# Fitting a helical minibinder to a bacterial DUF6036 protein

This site on a bacterial DUF6036 domain-containing protein mixes exposed hydrophobic side chains, many on loops, with charges of both signs. A binder has to cover the greasy patches while leaving the nearby charges either solvated or suitably paired.

Target sequence: MPLRELKHPHQVEDWLIELSQQLTQPARLILIGSGALLWHAFQRGITVPLPENSMDVDPITDSDEVARLCYDALIGSEFEQKHGWHVNLMPELALREFPSGWENRAGRKNYGKLEVTVPSPADLMVPKRKRDEPRDRAHGAWAESVGLLT

Starting binder, 69 residues: MTKAEKLQAVREAKIALGKVVLESEAEVEERFGNDPVLYKANKRKVQVKKFFGMLALNSIERQVRREAN

All structures and binding effects described here were predicted by computation, and none was measured at the bench.

In the starting model, the binder's first helix lay along target Tyr71, Ile75 and Gly76. Its second helix ran from target Asp64, across Met90, Pro91 and Leu93, to Glu133. Each mutant was made from, and compared with, the parent sequence, meaning the best binder up to that point.

## 1. E25P

E25P was predicted to diminish binding. In the first helix, binder Glu25 had rested against target Tyr71 and hydrogen-bonded to it, whereas the mutant could not be placed reliably. Proline cannot make that bond and also lacks the backbone NH that a helix needs, so either defect may have contributed.

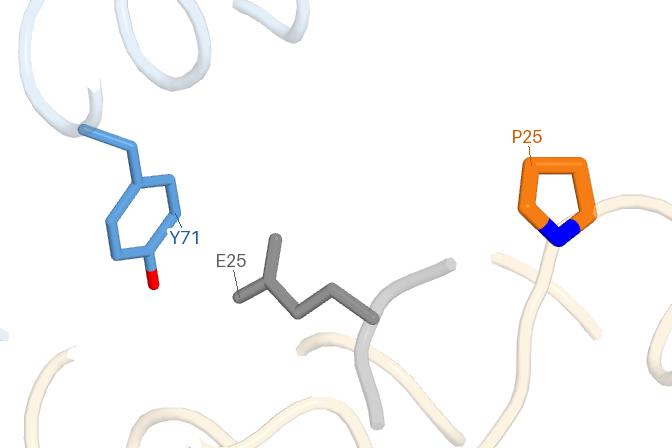
E25P laid onto the parent's pose near target Tyr71, with the old side chain gray, the new one orange and the target blue. Each close-up shows one of several predicted models, with close polar atoms joined by dashes; the text goes by what most predictions agree on, which may be fewer bonds.

## 2. G18T

With G18T, computed binding went up, and this mutant became the parent sequence. Binder Gly18 had only grazed target Leu74, but threonine sat against it. Binder Leu22 also reached that leucine, while binder Val21 and Glu25 lost their packing with target Tyr71. The added side chain probably filled a gap beside the hydrophobic loop.

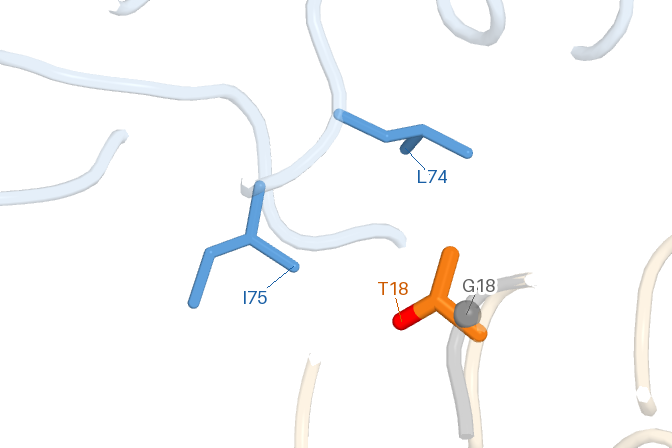
G18T beside target Leu74 and Ile75.

## 3. K14I

K14I was predicted to destabilize the complex severely. Binder Lys14 had leaned on target Ile75, and with isoleucine no dependable binding mode emerged. Lysine offers a flexible hydrocarbon stem with a water-loving tip, and a stiff, branched side chain may have been unable to lie the same way.

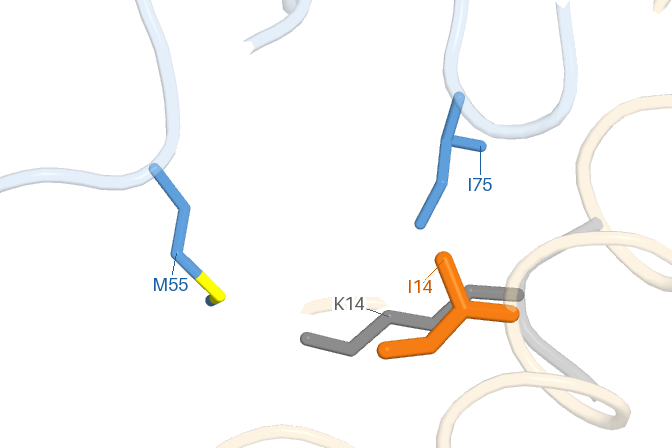
K14I with target Met55 and Ile75.

## 4. E29Y

E29Y left computed binding essentially unchanged and was not kept. Binder Glu29, in the first helix, had formed a salt bridge with target Arg68, while tyrosine found no lasting partner. The bridge was apparently worth little, as is common when water competes for both charges.

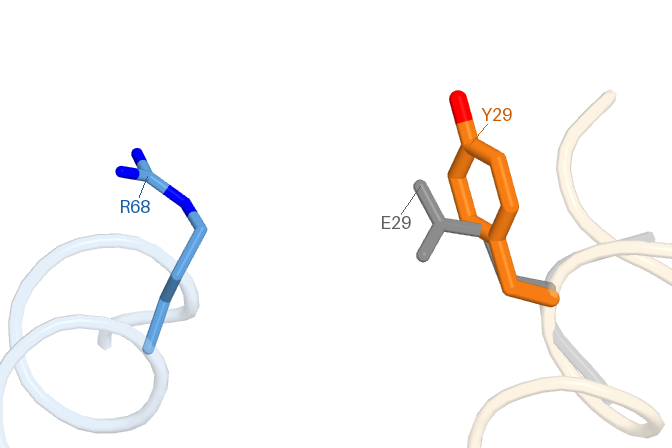
E29Y near target Arg68.

## 5. R11E/L22F/R65Q

Computed binding fell steeply with R11E/L22F/R65Q, and the binder adopted a different pose. Its Arg11 had touched target Leu3 and Ile75 and paired with Glu80, but glutamate held on to nothing. Binder residue 22 moved from target Tyr71 and Leu74 to Met90. Binder Gln65 made no steady contact where arginine had sat unfavorably near target Arg4. This mutant alone could not show which mutation did the damage.

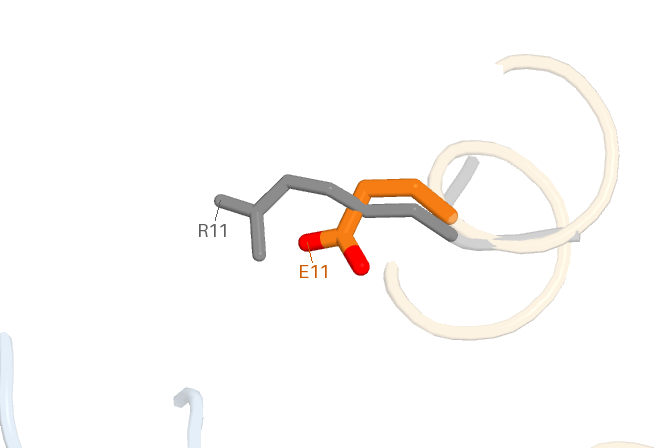
R11E with the old binder laid onto the new pose, where no target residue is near enough to draw.

## 6. R11H/R66K

The R11H/R66K pair was predicted to diminish binding. Binder His11 stayed against target Ile75, but lost Leu3 and exchanged the Glu80 salt bridge for a hydrogen bond. Binder Lys66 preserved arginine's bridge to target Glu133. Farther away, binder Tyr39 lost its hydrogen bond to target Asp64. The contacts changed more at position 11 than at 66, though neither mutation was tested alone.

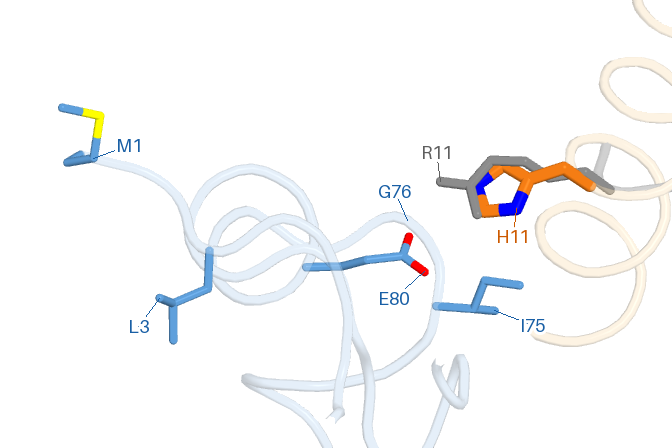
R11H among target Met1, Leu3, Ile75, Gly76 and Glu80.

## 7. R11E

R11E by itself sent computed binding sharply down. The contacts of binder Arg11 with target Leu3, Ile75 and Glu80 gave way to an uncertain placement of the whole binder. Repulsion between the new carboxylate and target Glu80 was the likely cause, and this mutation could have sufficed for the loss in mutant 5.

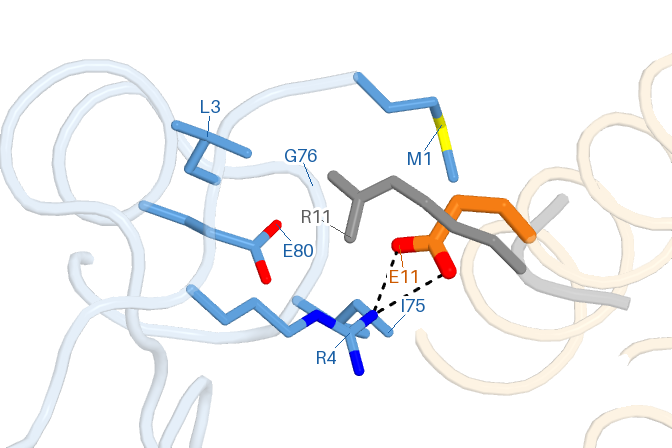
R11E with target Leu3, Arg4, Ile75 and Glu80 among its neighbors.

## 8. I15F/Y39F/R62L

I15F/Y39F/R62L was predicted to destabilize the complex greatly, leaving no trustworthy pose. Binder Ile15 had fitted against target Ile75 and Gly76, and binder Tyr39 had hydrogen-bonded to target Asp64. Binder Arg62 had bridged to target Glu133 while lying against the like-charged Arg131. Phenylalanine at 15 may have crowded the loop, but its effect could not be separated from the two polar losses.

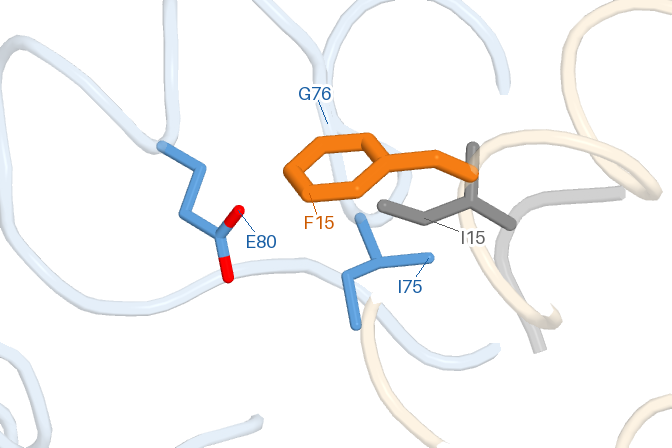
I15F beside target Ile75, Gly76 and Glu80.

## 9. Y39N

Computed binding held about level with Y39N, and the parent sequence stayed as it was. Asparagine at this second-helix position did not reproduce tyrosine's hydrogen bond to target Asp64. Binder Lys43 also lost its bridge to that aspartate, and binder Lys50 its bond to the backbone of target Leu89. These polar links seemed to contribute little on balance.

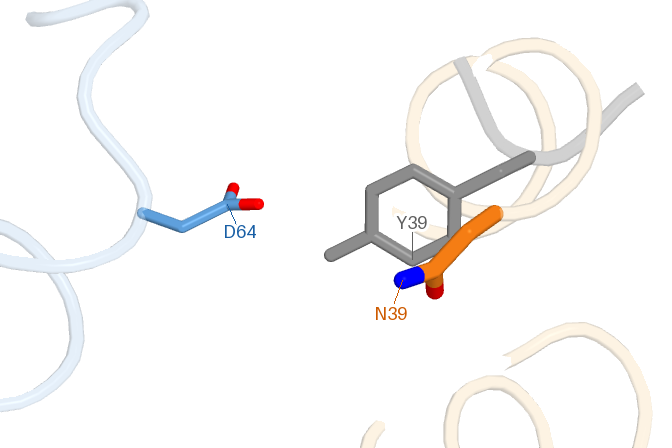
Y39N near target Asp64.

## 10. K50R

K50R made no appreciable difference to predicted binding and was set aside. Like lysine, binder Arg50 hydrogen-bonded from the second helix to the backbone of target Leu89, and it also reached Asn88. The extra bond may only have repaid the cost of stripping water from the groups involved.

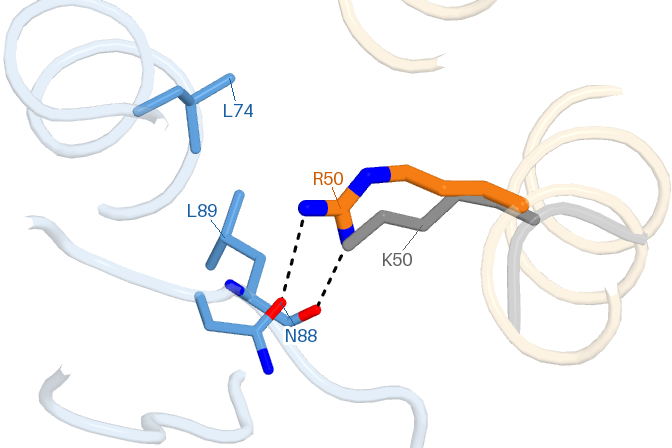
K50R with target Leu74, Asn88 and Leu89.

## 11. R11E/E29R/K40R

R11E/E29R/K40R was predicted to diminish binding drastically. The binder shifted so that its Glu11 paired with target Arg96. Binder Arg40, replacing a lysine with no regular partner, took over Arg11's former place at target Leu3, Ile75 and Glu80. Reversing the charge at binder position 29 removed the bridge to target Arg68. The outcome resembled that of R11E alone, despite plausible new salt bridges.

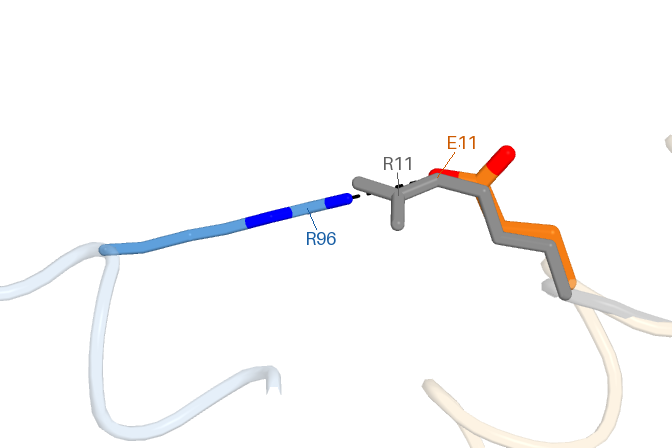
R11E near target Arg96, with the old binder laid onto the new pose.

## 12. K43E

Computed binding went down with K43E. Binder Lys43, on the second helix, had paired with target Asp64, whereas glutamate merely brushed target Tyr71. The bond from binder Tyr39 to the aspartate disappeared too. Since mutant 9 had shed both links harmlessly, placing an acid near target Asp64 may have mattered more than losing them.

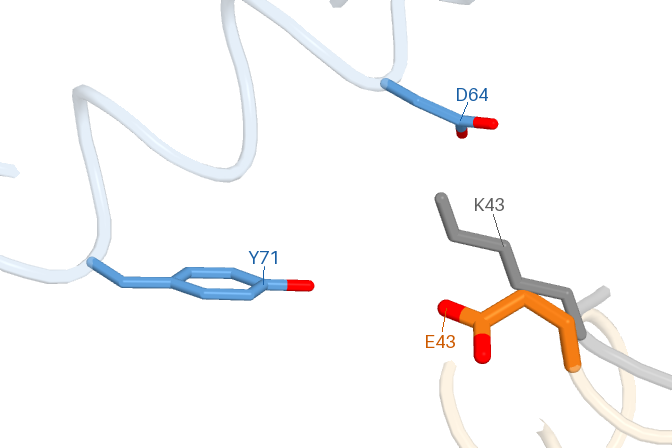
K43E with target Asp64 and Tyr71.

## 13. F51Y/R65E

F51Y/R65E was predicted to boost binding, and both second-helix mutations entered the parent sequence. Binder Tyr51 covered target Met90, Pro91, Leu93 and Ala94, just as phenylalanine had. Binder Glu65 replaced a like-charge encounter with target Arg4 by salt bridges to Arg4 and Arg135. That charge reversal was the more obvious explanation, although no mutant isolated it.

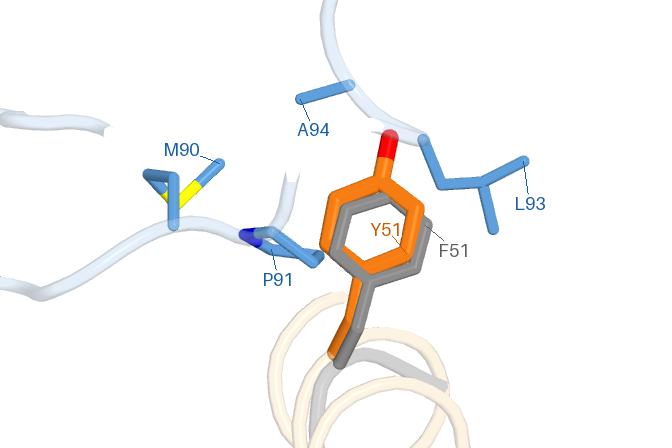
F51Y against target Met90, Pro91, Leu93 and Ala94.

## 14. K43H

K43H was predicted to destabilize the complex. Histidine, shorter than lysine and mostly neutral, gave up the bridge to target Asp64 without finding another contact, and binder Tyr39 again let go of that aspartate. Both replacements thus suggested a preference for positive charge here, though the broken contacts alone did not explain the losses.

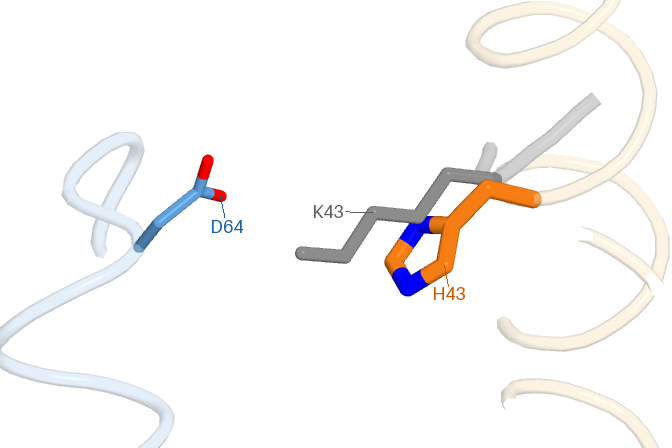
K43H near target Asp64.

## 15. R11L/K14F/I15Y

With R11L/K14F/I15Y, computed binding dropped a long way and the binder had no well-defined position. The original side chains had all gathered around target Ile75, with binder Arg11 also engaging target Leu3 and Glu80, and binder Ile15 touching target Gly76. Losing the partner for Glu80 and crowding the loop with rings were both possible causes.

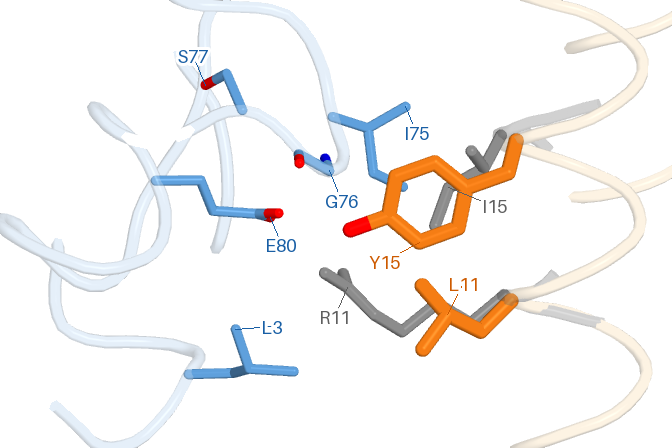
R11L and I15Y laid onto the parent's pose, near target Leu3, Ile75, Gly76, Ser77 and Glu80.

## 16. Q47L

Q47L was predicted to stabilize the complex and was carried forward. Binder Gln47 had scarcely reached target Pro91, but leucine nestled against Leu89, Met90 and Pro91. Sitting one helical turn from binder Tyr51, it probably extended the same hydrophobic patch, covering surface that a polar amide suited poorly.

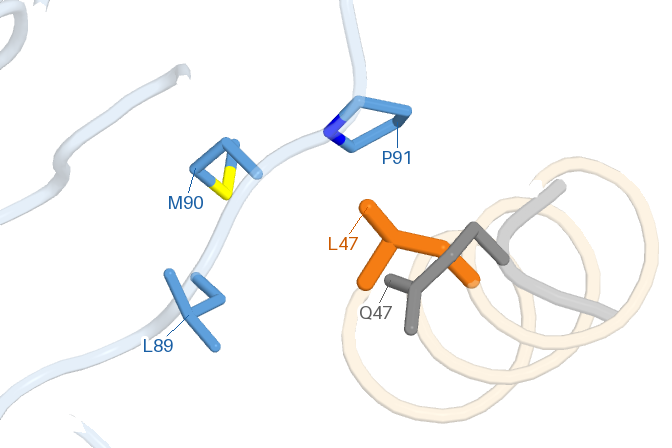
Q47L beside target Leu89, Met90 and Pro91.

## 17. R11Y

R11Y left computed binding about where it was, so the parent sequence was retained. Binder Arg11 had touched target Leu3 and bridged to Glu80. Tyrosine instead lay against target Pro2, Met55, Ile75 and Glu80, hydrogen-bonding to the last, while binder Gln8 gained a bond to the backbone of target Met1. Broader contact apparently made up for the ion pair, so a positive charge was not essential here.

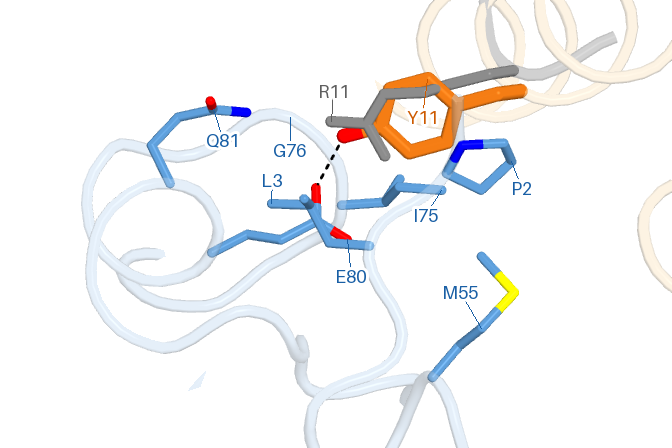
R11Y among target Pro2, Leu3, Met55, Ile75 and Glu80.

## 18. R11Y/V21F/R62A

Computed binding rose with R11Y/V21F/R62A, which became the parent sequence. Binder Tyr11 and Gln8 repeated the contacts of mutant 17. Binder Phe21 reached target Tyr71 and Leu74, where valine had lacked a steady contact, and binder Glu25 settled back against that tyrosine. Binder Ala62 still touched target Glu133, losing the salt bridge but also the repulsion from target Arg131.

Because R11Y alone had been neutral, the gain presumably required V21F, R62A or both, perhaps in concert with it.

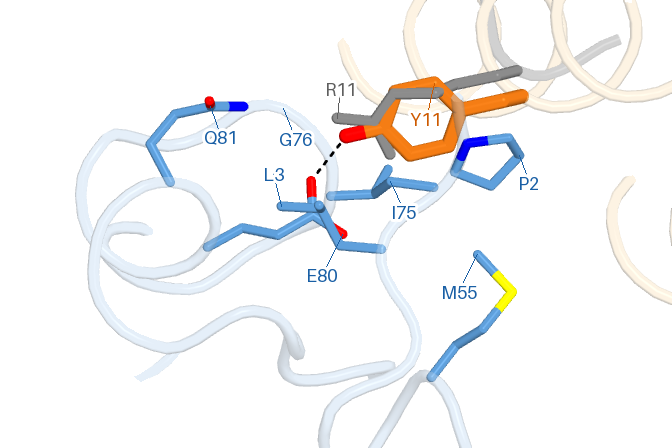
R11Y in the triple mutant, with target Pro2, Leu3, Met55, Ile75 and Glu80.

## 19. Y39S

Y39S had little effect on predicted binding and was not adopted. Binder Tyr39 had lain against target Asp64 and hydrogen-bonded to it and to Arg68, whereas serine made no persistent contact. Binder Glu29 also lost its bridge to target Arg68. Binder Lys40 may have compensated by pairing with target Asp64 and bonding to the backbone of target Asp62.

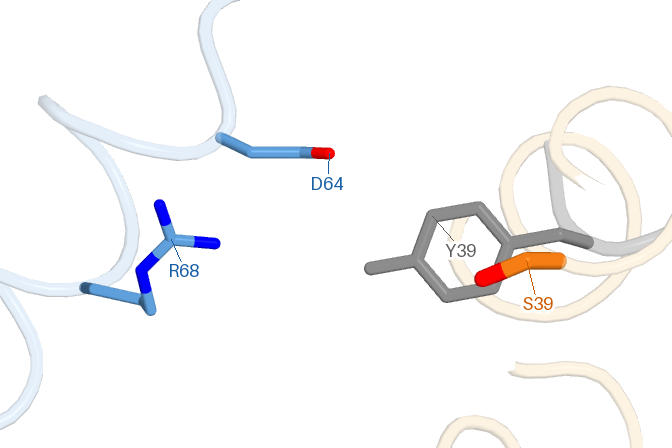
Y39S near target Asp64 and Arg68.

## The resulting binder

The best design was mutant 18, carrying R11Y/G18T/V21F/Q47L/F51Y/R62A/R65E relative to the start. Its computed binding was far above that of the starting binder, and its interface was modelled with confidence.

Final sequence: MTKAEKLQAVYEAKIALTKVFLESEAEVEERFGNDPVLYKANKRKVLVKKYFGMLALNSIEAQVEREAN

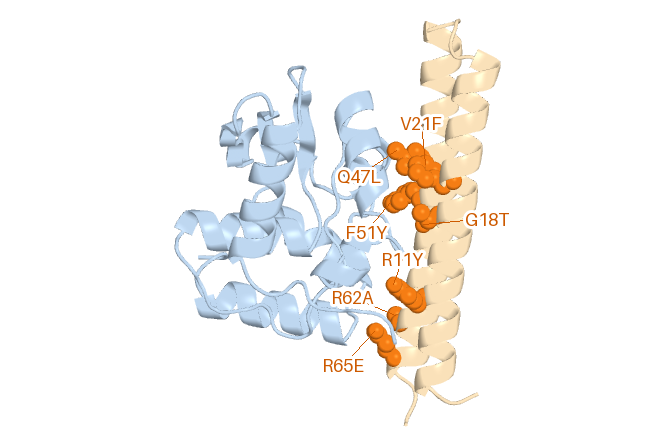
The final complex, with the target pale blue, the binder pale orange and the side chains that differ from the start as orange spheres.

## What this target wants from a binder

The predictions favored well-fitted cover of two hydrophobic patches. On the first helix, binder Lys14, Ile15, Thr18, Phe21 and Leu22 covered target Tyr71, Leu74, Ile75 and Gly76, with binder Glu25 hydrogen-bonding to the tyrosine. On the second, leucine at 47 and an aromatic ring at 51, supported by binder Val48 and Phe52, covered the target stretch from Leu89 to Ala94. The single mutations that helped, G18T and Q47L, both turned a glancing contact into a fuller one.

Around those patches, the models favored compatible charge. Binder position 11 accepted arginine or tyrosine, each able to combine packing with a polar bond to target Glu80. Lysine was preferred at binder position 43, near target Asp64. Glutamate at 65, facing target Arg4 and Arg135, belonged to a favorable combination, as did binder Phe21 and Ala62, but none was tested alone. Changing the polar contacts at binder positions 29, 39 and 50 individually made little difference.

The predictions argued against an acid at binder position 11 or 43, histidine at 43, proline at 25 and isoleucine at 14. Aromatic rings at 14 and 15 also deserve caution, though they appeared only alongside other mutations. Added hydrophobic bulk seemed most useful where the interface had room left to fill.